# Fitting an antibody to a charged, partly greasy protein surface

How can an antibody cover hydrophobic patches without stranding the charged groups between them? This site poses that problem on an LpdD-like chaperone-like domain-containing protein from Brevibacillus. Two helices and a short strand mix leucine, valine and methionine with glutamate, lysine and arginine.

Target sequence: MKKRPFNIEVRRQMMGDDIVYLIGGGVVHIGAVATAYWQDEQVKVELITLPGHKEDQLALECASLACEHQKCTVTAIVGIHIDQASKEEIMLAVKTAREAMHEELFGETK

Starting antibody Fv: VH: EVQLVESGGGLIQPGGSLRLSCAASGLNVSAFYMHWVRQAPGKGLEWVSVLFISGSTNYADSVKGRFTISRNNSKNTLYLQMNSLRAEDTAIYYCARDNLIAYDSWGQGTLVTVSS VL: DIQMTQSPSSVSASVGDRVTITCRASQGIDTWLAWYQQKPGKAPQLLIYAEDKLNSGVPPRFSGSGSGTDFTLTITSLQPEDFASYYCQQQDYNLIATFGGGTKVEIK

The predicted pose of the binder on its target:
């Protein structure tokens, strides 16, 4: 099974034909929420950032990519917290989350 | 289908300015990370700049303070404003979309020549 | 800054040959490396991402390997359409990127 740094995980939840992705790691919480949707044959995205959190970039990018790929409305909820993270740990967490989301969308699934 | 079309290149004297455009179709430039990459004649690829979905930016040290990346959402167009141009800025300039781990869509490029 | 050192700078080869291109990062980048192909007069195209994963439509004669600092692109049976320049690339989590110097694969 997949072993990811900081127990980073992507969980998919359907809401009708639309999708919610829960992207968590370390001490899991809600740091940012982004919703992407199709309008006029283009993907639009809206972001809610909670104070003091840096997950907004991950939320935006995950929602936008998933919306484009899945052709539906997508909400990404991101909460990854590592106590007193070093720059190296932050870099690893962000890259791990990006890889995990890419695998979720383009990897083998059952 | 995703298409990226660059324009605005041309011949300019050192110290001059140009604005490059990258018109997108099949994607929303405000919904993705967008990059400029350049290639001097006969040379390799050099990353220039990125525009984040949030509107934040990063630049290569060689262009910092002279180049500005931006977008116009209503025109679905990415821009590169190039000021204080130097001979070493001569290159084909490409725009590219970032799919989180790599640049999966590129334009065909626009040539900027900086020469006296 | 992470420097990407690519070698060789050029290689002459015949159709059917096995071609190996290497890329070395100045510090560890795990598997977060991409390869691009650029045919003469054309834009680059994504070939391989995440070190060893083929982009859609890329023929299986292309493969990537390596991890950490040392990476390899291999073409197992060179075809006429493969005569091109190849670039490795890494980017950090702030999306600042570095390309290798490129390898031109030419007909012998």
């Amino acid at each position: 099974m997949k072993k990811r740094p900081f127990n980073i995980e992507v969980r998919r939840q359907m809401m009708g034909d639309d999708i919610v992705y829960l992207i968590g790691g370390g001490v899991v919480h809600i740091g940012a929420v982004a919703t992407a949707y199709w309008q006029d044959e283009q993907v639009k995205v809206e972001l809610i950032t909670l104070p003091g959190h840096k997950e907004d970039q991950l939320a935006l990018e995950c929602a936008s990519l998933a919306c484009e790929h899945q052709k539906c409305t997508v909400t990404a909820i991101v909460g990854i917290h590592i106590d007193q993270a070093s720059k190296e740990e932050i870099m690893l967490a962000v890259k791990t989350a990006r890889e995990a989301m890419h695998e979720e969308l383009f990897g083998e699934t059952k | 289908e995703v298409q990226l079309v660059e324009s605005g290149g041309g011949l300019i004297q050192p110290g001059g300015s140009l604005r490059l455009s990258c018109a997108a179709s099949g994607l929303n430039v405000s919904a993705f990370y967008m990059h400029w990459v350049r290639q001097a004649p006969g040379k390799g690829l050099e990353w220039v700049s990125v525009l984040f979905i949030s509107g934040s930016t990063n630049y290569a040290d060689s262009v910092k303070g002279r180049f500005t990346i931006s977008r116009n959402n209503s025109k679905n167009t990415l821009y590169l404003q190039m000021n204080s141009l130097r001979a070493e800025d001569t290159a084909i300039y490409y725009c590219a979309r970032d799919n989180l781990i790599a640049y999966d869509s590129w334009g065909q490029g626009t040539l900027v020549t900086v020469s006296s | 800054d992470i420097q990407m050192t690519q070698s060789p700078s050029s290689v002459s080869a015949s159709v059917g040959d096995r071609v190996t291109i290497t890329c070395r990062a100045s510090q560890g980048i795990d598997t977060w490396l991409a390869w691009y192909q650029q045919k003469p007069g054309k834009a680059p195209q994504l070939l391989i991402y995440a070190e060893d994963k083929l982009n859609s439509g890329v023929p299986p004669r292309f493969s990537g390997s390596g991890s950490g600092t040392d990476f390899t692109l291999t073409i197992t049976s060179l075809q006429p359409e493969d005569f091109a320049s190849y670039y490795c690339q890494q980017q950090d989590y702030n999306l600042i990127a570095t390309f290798g110097g490129g390898t031109k694969v030419e007909i012998k």

All structures and binding outcomes here are computed, not measured. Numbering runs sequentially along each chain. Antibody residues are marked VH or VL, and unmarked residues belong to the target. Each candidate is built from, and compared with, the best so far, called the working design.

## VH asparagine 28 to glutamine, VH alanine 31 to histidine, VL tryptophan 32 to glutamate

Is this candidate predicted to bind more tightly? No, far more weakly, and its placement is uncertain. In CDR-H1, VH Asn28 hydrogen-bonds to the Val43 backbone, while VH Ala31 rests against Val43 and bonds through its backbone to Ser64. Longer side chains may crowd this spot. In CDR-L1, glutamate could repel Glu99, a hydrogen-bond partner of VL Trp32.

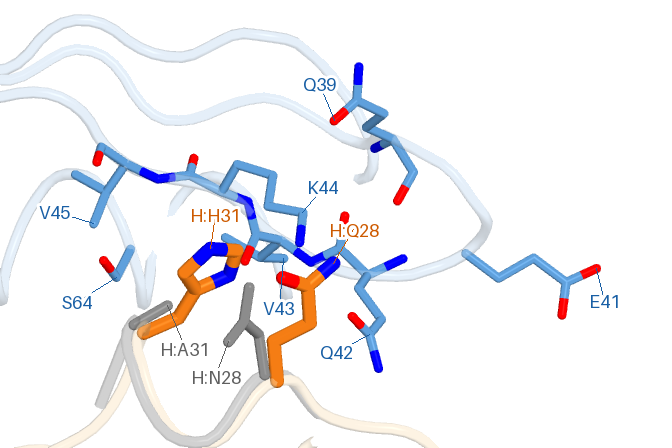
VH alanine 31 to histidine and asparagine 28 to glutamine, overlaid on the earlier pose near Gln42, Val43 and Ser64, with old side chains gray, new ones orange and target residues blue. Throughout, dashed lines are the polar contacts of just the one model drawn; the text goes by what most predictions agree on, which may be fewer bonds.

## VH phenylalanine 32 to tyrosine, VH isoleucine 101 to tyrosine, VL tyrosine 49 to asparagine

Are these mutations likely to be beneficial, detrimental or neutral? Strongly detrimental, by prediction, with no dependable binding geometry. VH Phe32 lies against Ser64, Leu65 and Glu68, while VH Ile101 in CDR-H3 and the framework's VL Tyr49 both touch His102. Added bulk or the loss of the VL ring could be responsible.

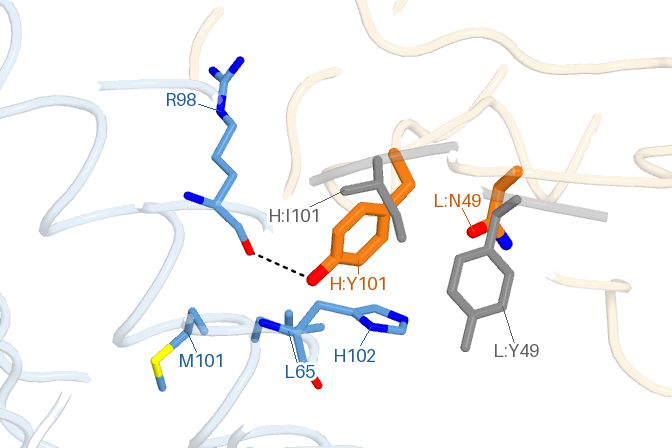
VH isoleucine 101 to tyrosine and VL tyrosine 49 to asparagine, with Leu65, Met101 and His102.

## VH serine 54 to asparagine, VL threonine 31 to phenylalanine

Is affinity expected to rise? Yes, and this becomes the working design. Both original residues only graze the target. VH Asn54 in CDR-H2 now nestles against Gln57 and hydrogen-bonds to it through backbone and side chain, while VL Phe31 leans on Glu99. The pose shifts: VL Trp32 trades Leu92 and its Glu99 bond for Arg98, which VH Leu100 releases. Longer reach plausibly helps, though neither mutation can be credited alone.

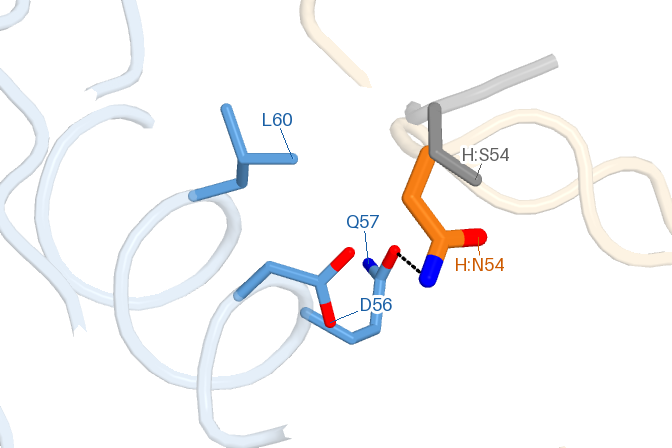
VH serine 54 to asparagine, with Asp56, Gln57 and Leu60.

## VH asparagine 28 to serine, VH isoleucine 53 to valine, VL phenylalanine 31 to leucine

Does this model as a better, worse or equivalent binder? A far worse one, whose position cannot be trusted. All three side chains shrink. VH Asn28 reaches Gln42 and the Val43 backbone, VH Ile53 covers Leu60 and Glu61, and VL Phe31 meets Glu99, so the replacements may fall short.

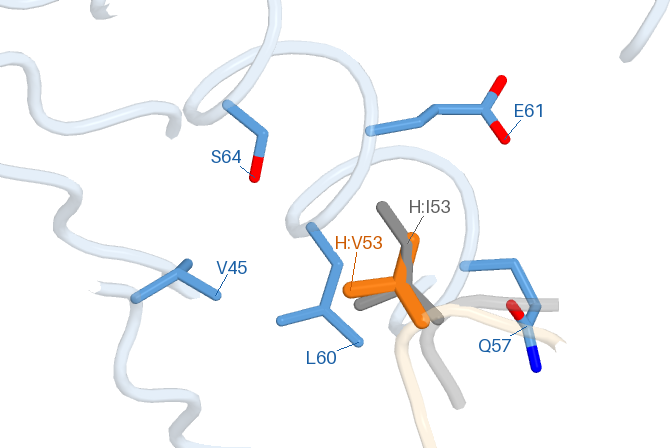
VH isoleucine 53 to valine, with Val45, Leu60 and Glu61.

## VL tyrosine 93 to tryptophan, VL asparagine 94 to tyrosine

Would you estimate that binding is strengthened, weakened or preserved? Greatly weakened, by this estimate, and no clear pose emerges. In CDR-L3, VL Tyr93 touches Met91 and makes a backbone hydrogen bond to Arg98, while VL Asn94 has no steady partner. Two larger neighbors may distort the loop.

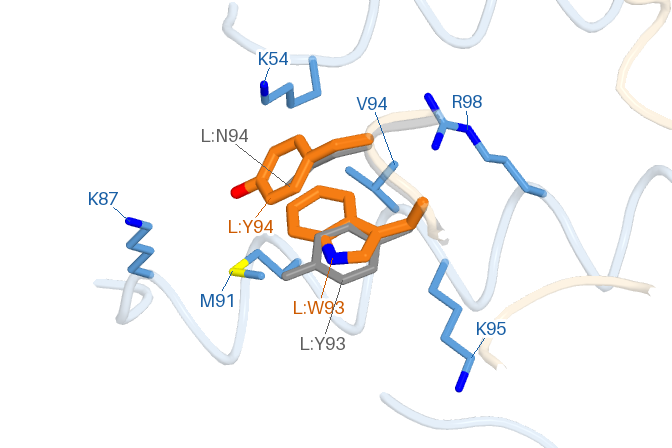
VL tyrosine 93 to tryptophan and asparagine 94 to tyrosine, with Met91, Val94 and Arg98.

## VH phenylalanine 52 to proline, VH asparagine 99 to tyrosine, VL phenylalanine 31 to threonine

Does the prediction show tighter binding? No, it is much weaker, with the arrangement in doubt. The candidate removes the rings lying against Gln57 (VH Phe52) and Glu99 (VL Phe31), and proline may bend CDR-H2. Tyrosine also adds bulk where VH Asn99 only brushes Leu65 and Glu68.

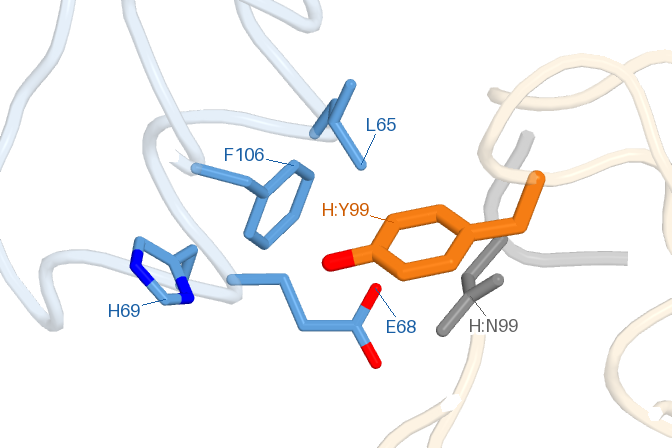
VH asparagine 99 to tyrosine, with Leu65, Glu68 and His69.

## VH leucine 100 to phenylalanine, VH isoleucine 101 to valine, VL phenylalanine 31 to valine

Should this set help, harm or make no difference? It is predicted to be about neutral and is not kept. VH Phe100 adds Ser64 to the leucine's Glu61 and Leu65 contacts. VH Val101 retains His102 but loses Leu65 and Phe106. VL Val31 exchanges contact with Glu99 for a backbone hydrogen bond to Lys95. Elsewhere, CDR-H2 loses some packing and VL Tyr93 its Arg98 bond, so gains and losses may cancel.

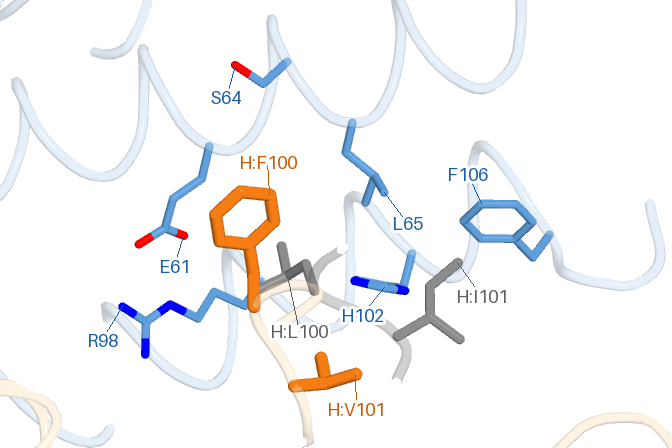
VH leucine 100 to phenylalanine and isoleucine 101 to valine, with Glu61, Leu65 and His102.

## VH arginine 97 to tyrosine

Is an increase in affinity expected? No, a large decrease, without a reliable complex. VH Arg97 in CDR-H3 forms a salt bridge with Glu68, which neutral tyrosine cannot reproduce. Because this mutation stands alone, it suggests that the charge pair anchors the interface.

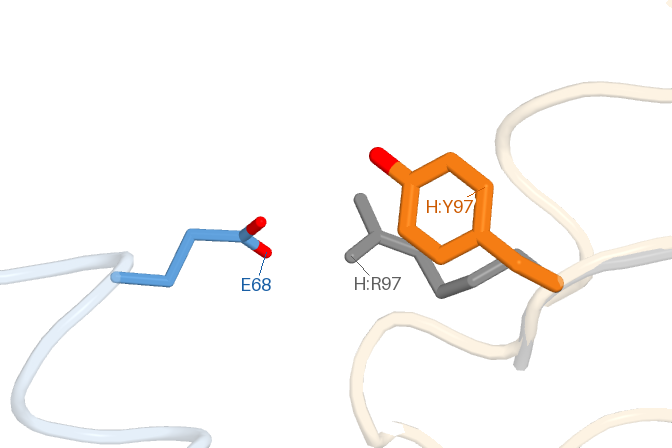
VH arginine 97 to tyrosine, overlaid on the earlier pose beside Glu68.

## VH isoleucine 101 to aspartate, VL phenylalanine 31 to serine

Is the predicted binder better, worse or equivalent? Far worse, and its orientation is unresolved. VH Ile101 sits among Leu65, His102 and Phe106, largely nonpolar surroundings that would poorly compensate a carboxylate for losing water. Serine also removes the VL ring beside Glu99, so the cause remains open.

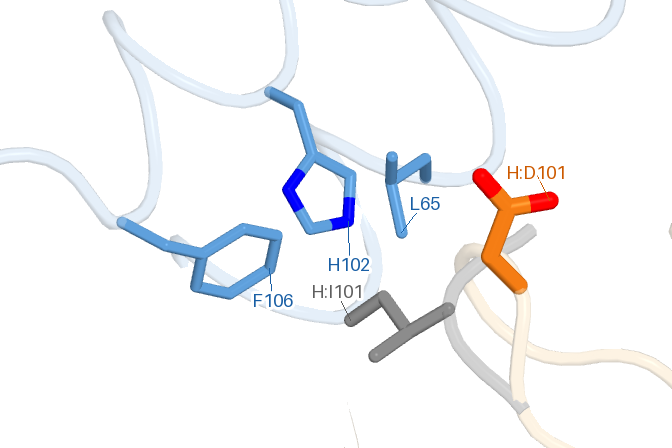
VH isoleucine 101 to aspartate, overlaid on the earlier pose among Leu65, His102 and Phe106.

## VH phenylalanine 52 to arginine

What is your estimate: stronger, weaker or preserved binding? Much weaker, as computed, with no convincing fit. VH Phe52 offers Gln57 a flat face. Flexible, charged arginine probably replaces that support poorly and might also repel Arg98.

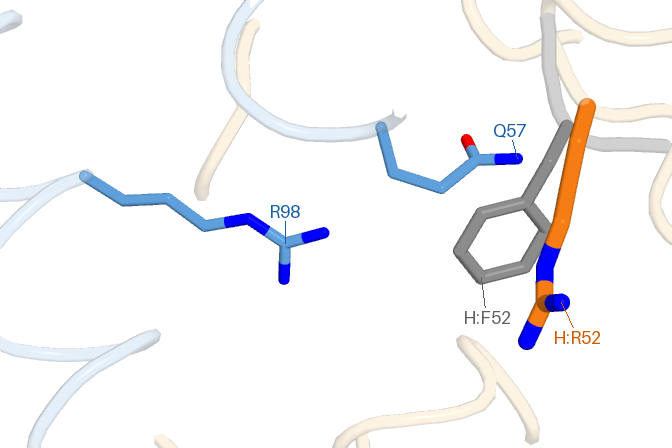
VH phenylalanine 52 to arginine, with Gln57 and Arg98.

## VH leucine 27 to aspartate, VH leucine 100 to methionine, VL tyrosine 93 to histidine

Is this candidate modelled to hold the target more tightly? No, far less tightly, and its placement is doubtful. VH Leu27 bonds to Gln42 through its backbone, so aspartate might act by reshaping CDR-H1. The other mutations alter side chains touching Glu61 and Leu65 (VH Leu100) and Met91 (VL Tyr93). These contacts do not identify a culprit.

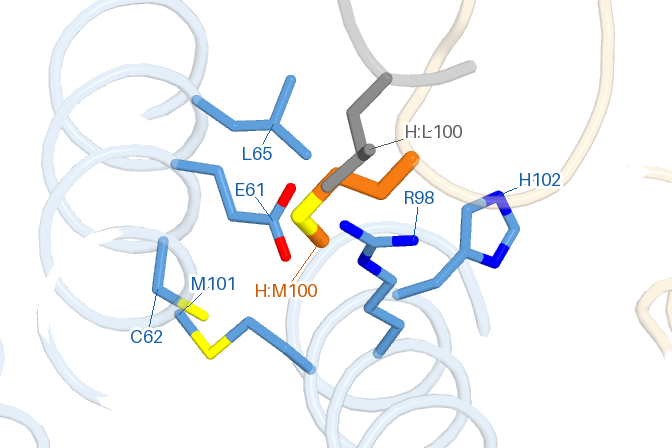
VH leucine 100 to methionine, with Glu61, Leu65 and Met101.

## VH asparagine 54 to arginine

Would you call this beneficial, detrimental or neutral? The prediction is severely detrimental, with no settled pose. The compact amide of VH Asn54 pairs with Gln57. Since the original serine is tolerated with little contact, arginine's length or charge is a likelier problem than lost hydrogen bonds alone.

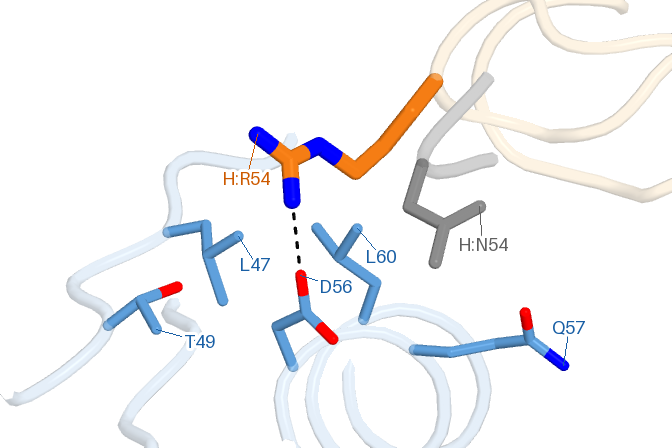
VH asparagine 54 to arginine, with Asp56, Gln57 and Leu60.

## VH leucine 27 to histidine, VH alanine 31 to leucine

Should affinity increase? No, a steep fall is expected, and the docking is uncertain. These positions supply backbone hydrogen bonds to Gln42 and Ser64, which require close approach. As with histidine earlier, leucine may be too large to replace VH Ala31 beside Val43, although neither is tested alone.

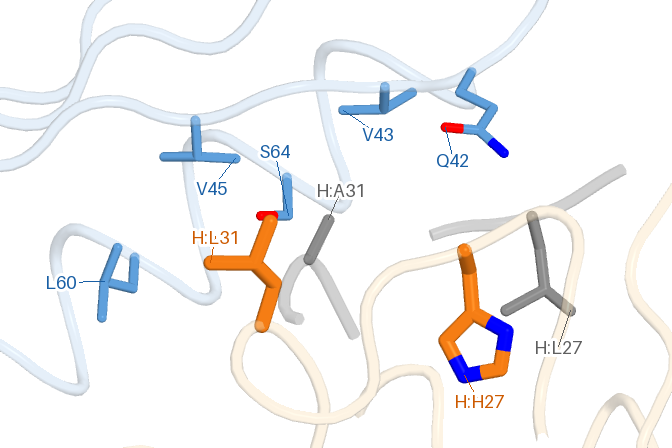
VH alanine 31 to leucine and leucine 27 to histidine, with Gln42, Val43 and Ser64.

## VL tryptophan 32 to glycine, VL tyrosine 93 to tryptophan

Is this likely a better, worse or equivalent binder? Far worse, by prediction, with no credible pose. Glycine removes the side chain that VL Trp32 lays against Arg98. Tryptophan at VL position 93 again accompanies a large loss, perhaps by crowding Met91 and disturbing the backbone bond to Arg98.

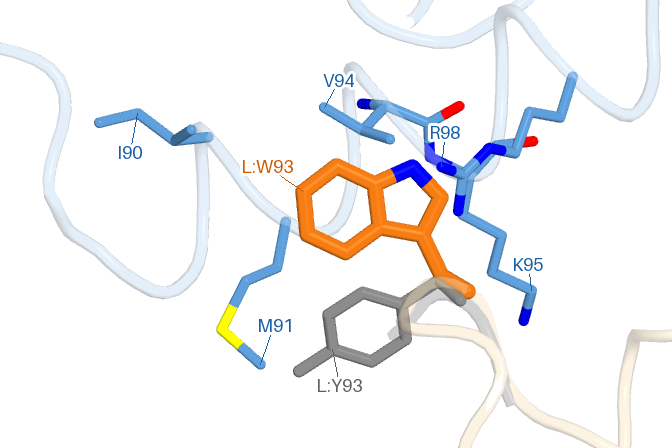
VL tyrosine 93 to tryptophan, overlaid on the earlier pose near Met91, Val94 and Arg98.

## VH tyrosine 33 to histidine

Does this mutation strengthen, weaken or preserve binding? It strengthens predicted binding and enters the working design. In CDR-H1, VH Tyr33 hydrogen-bonds to Gln57 and Glu61 and presses against the latter. Histidine keeps just the Glu61 bond, while VL Trp32 regains its bond to Glu99. The smaller ring may let the antibody seat better, though the contacts only partly explain the gain.

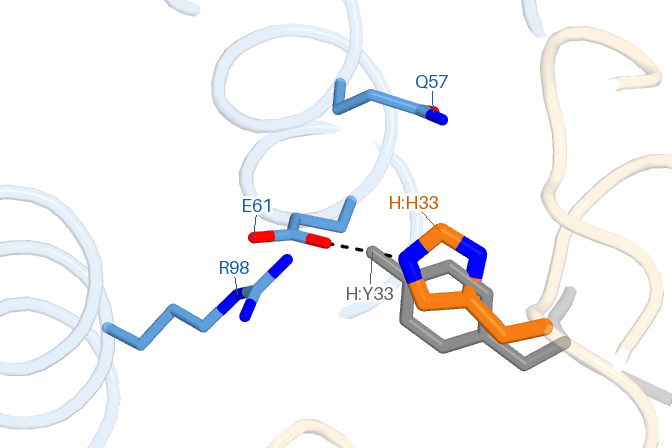
VH tyrosine 33 to histidine, with Gln57, Glu61 and Arg98.

## VH isoleucine 101 to valine, VL tryptophan 32 to leucine, VL tyrosine 93 to alanine

Is tighter binding predicted? Yes, and all three mutations are kept. VH Val101 holds His102 and adds Glu99. VL Leu32 retains tryptophan's contact with Lys95 and Glu99 but gives up Arg98 and the Glu99 hydrogen bond. VL Ala93 preserves tyrosine's Met91 and Val94 contacts and backbone bond to Arg98. Meanwhile VH Phe32 gains Leu65, VH Leu100 gains Met101, and VL Asp92 gains Met91. Together, the smaller side chains may allow a closer approach.

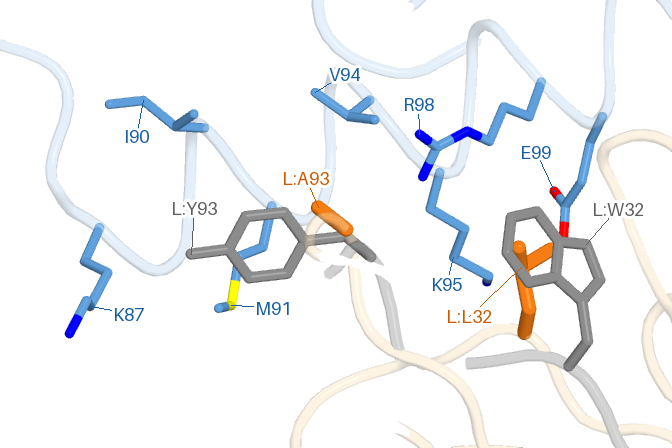
VL tyrosine 93 to alanine and tryptophan 32 to leucine, with Met91, Lys95, Arg98 and Glu99.

## What the predictions favor

That last candidate is the best overall, with a confidently modelled interface and far better predicted binding than the start. It carries VH His33, Asn54 and Val101, and VL Phe31, Leu32 and Ala93.

Final sequence: VH: EVQLVESGGGLIQPGGSLRLSCAASGLNVSAFHMHWVRQAPGKGLEWVSVLFINGSTNYADSVKGRFTISRNNSKNTLYLQMNSLRAEDTAIYYCARDNLVAYDSWGQGTLVTVSS VL: DIQMTQSPSSVSASVGDRVTITCRASQGIDFLLAWYQQKPGKAPQLLIYAEDKLNSGVPPRFSGSGSGTDFTLTITSLQPEDFASYYCQQQDANLIATFGGGTKVEIK

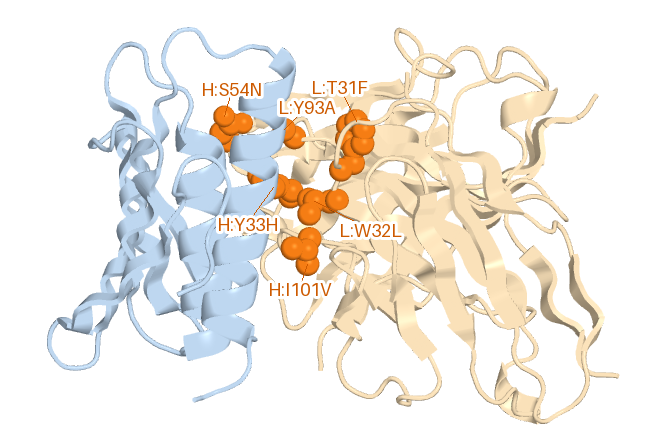
The final complex, with the target pale blue, the antibody pale orange and side chains that differ from the start as orange spheres.

Single mutations give the clearest guidance. The predictions favor VH Arg97 opposite Glu68, VH His33 bonding to Glu61, and the ring of VH Phe52 and amide of VH Asn54 beside Gln57.

Evidence elsewhere comes from combinations. It favors compact VH Asn28 and Ala31 near Val43, and hydrophobic VH Phe32, Ile53, Leu100 and Val101 across Leu60, Leu65 and His102, with VL Tyr49 also meeting His102. Modest VL Leu32 and Ala93 suit the helix from Met91 to Glu99. VL Glu51 pairs with Lys95, although it lies close to the like-charged Glu99.

The predictions argue against removing the Glu68 salt bridge or placing arginine at VH 52 or 54. Less certainly, they discourage bulk at VH 31 or VL 93, and acidic side chains at VH 101 or VL 32.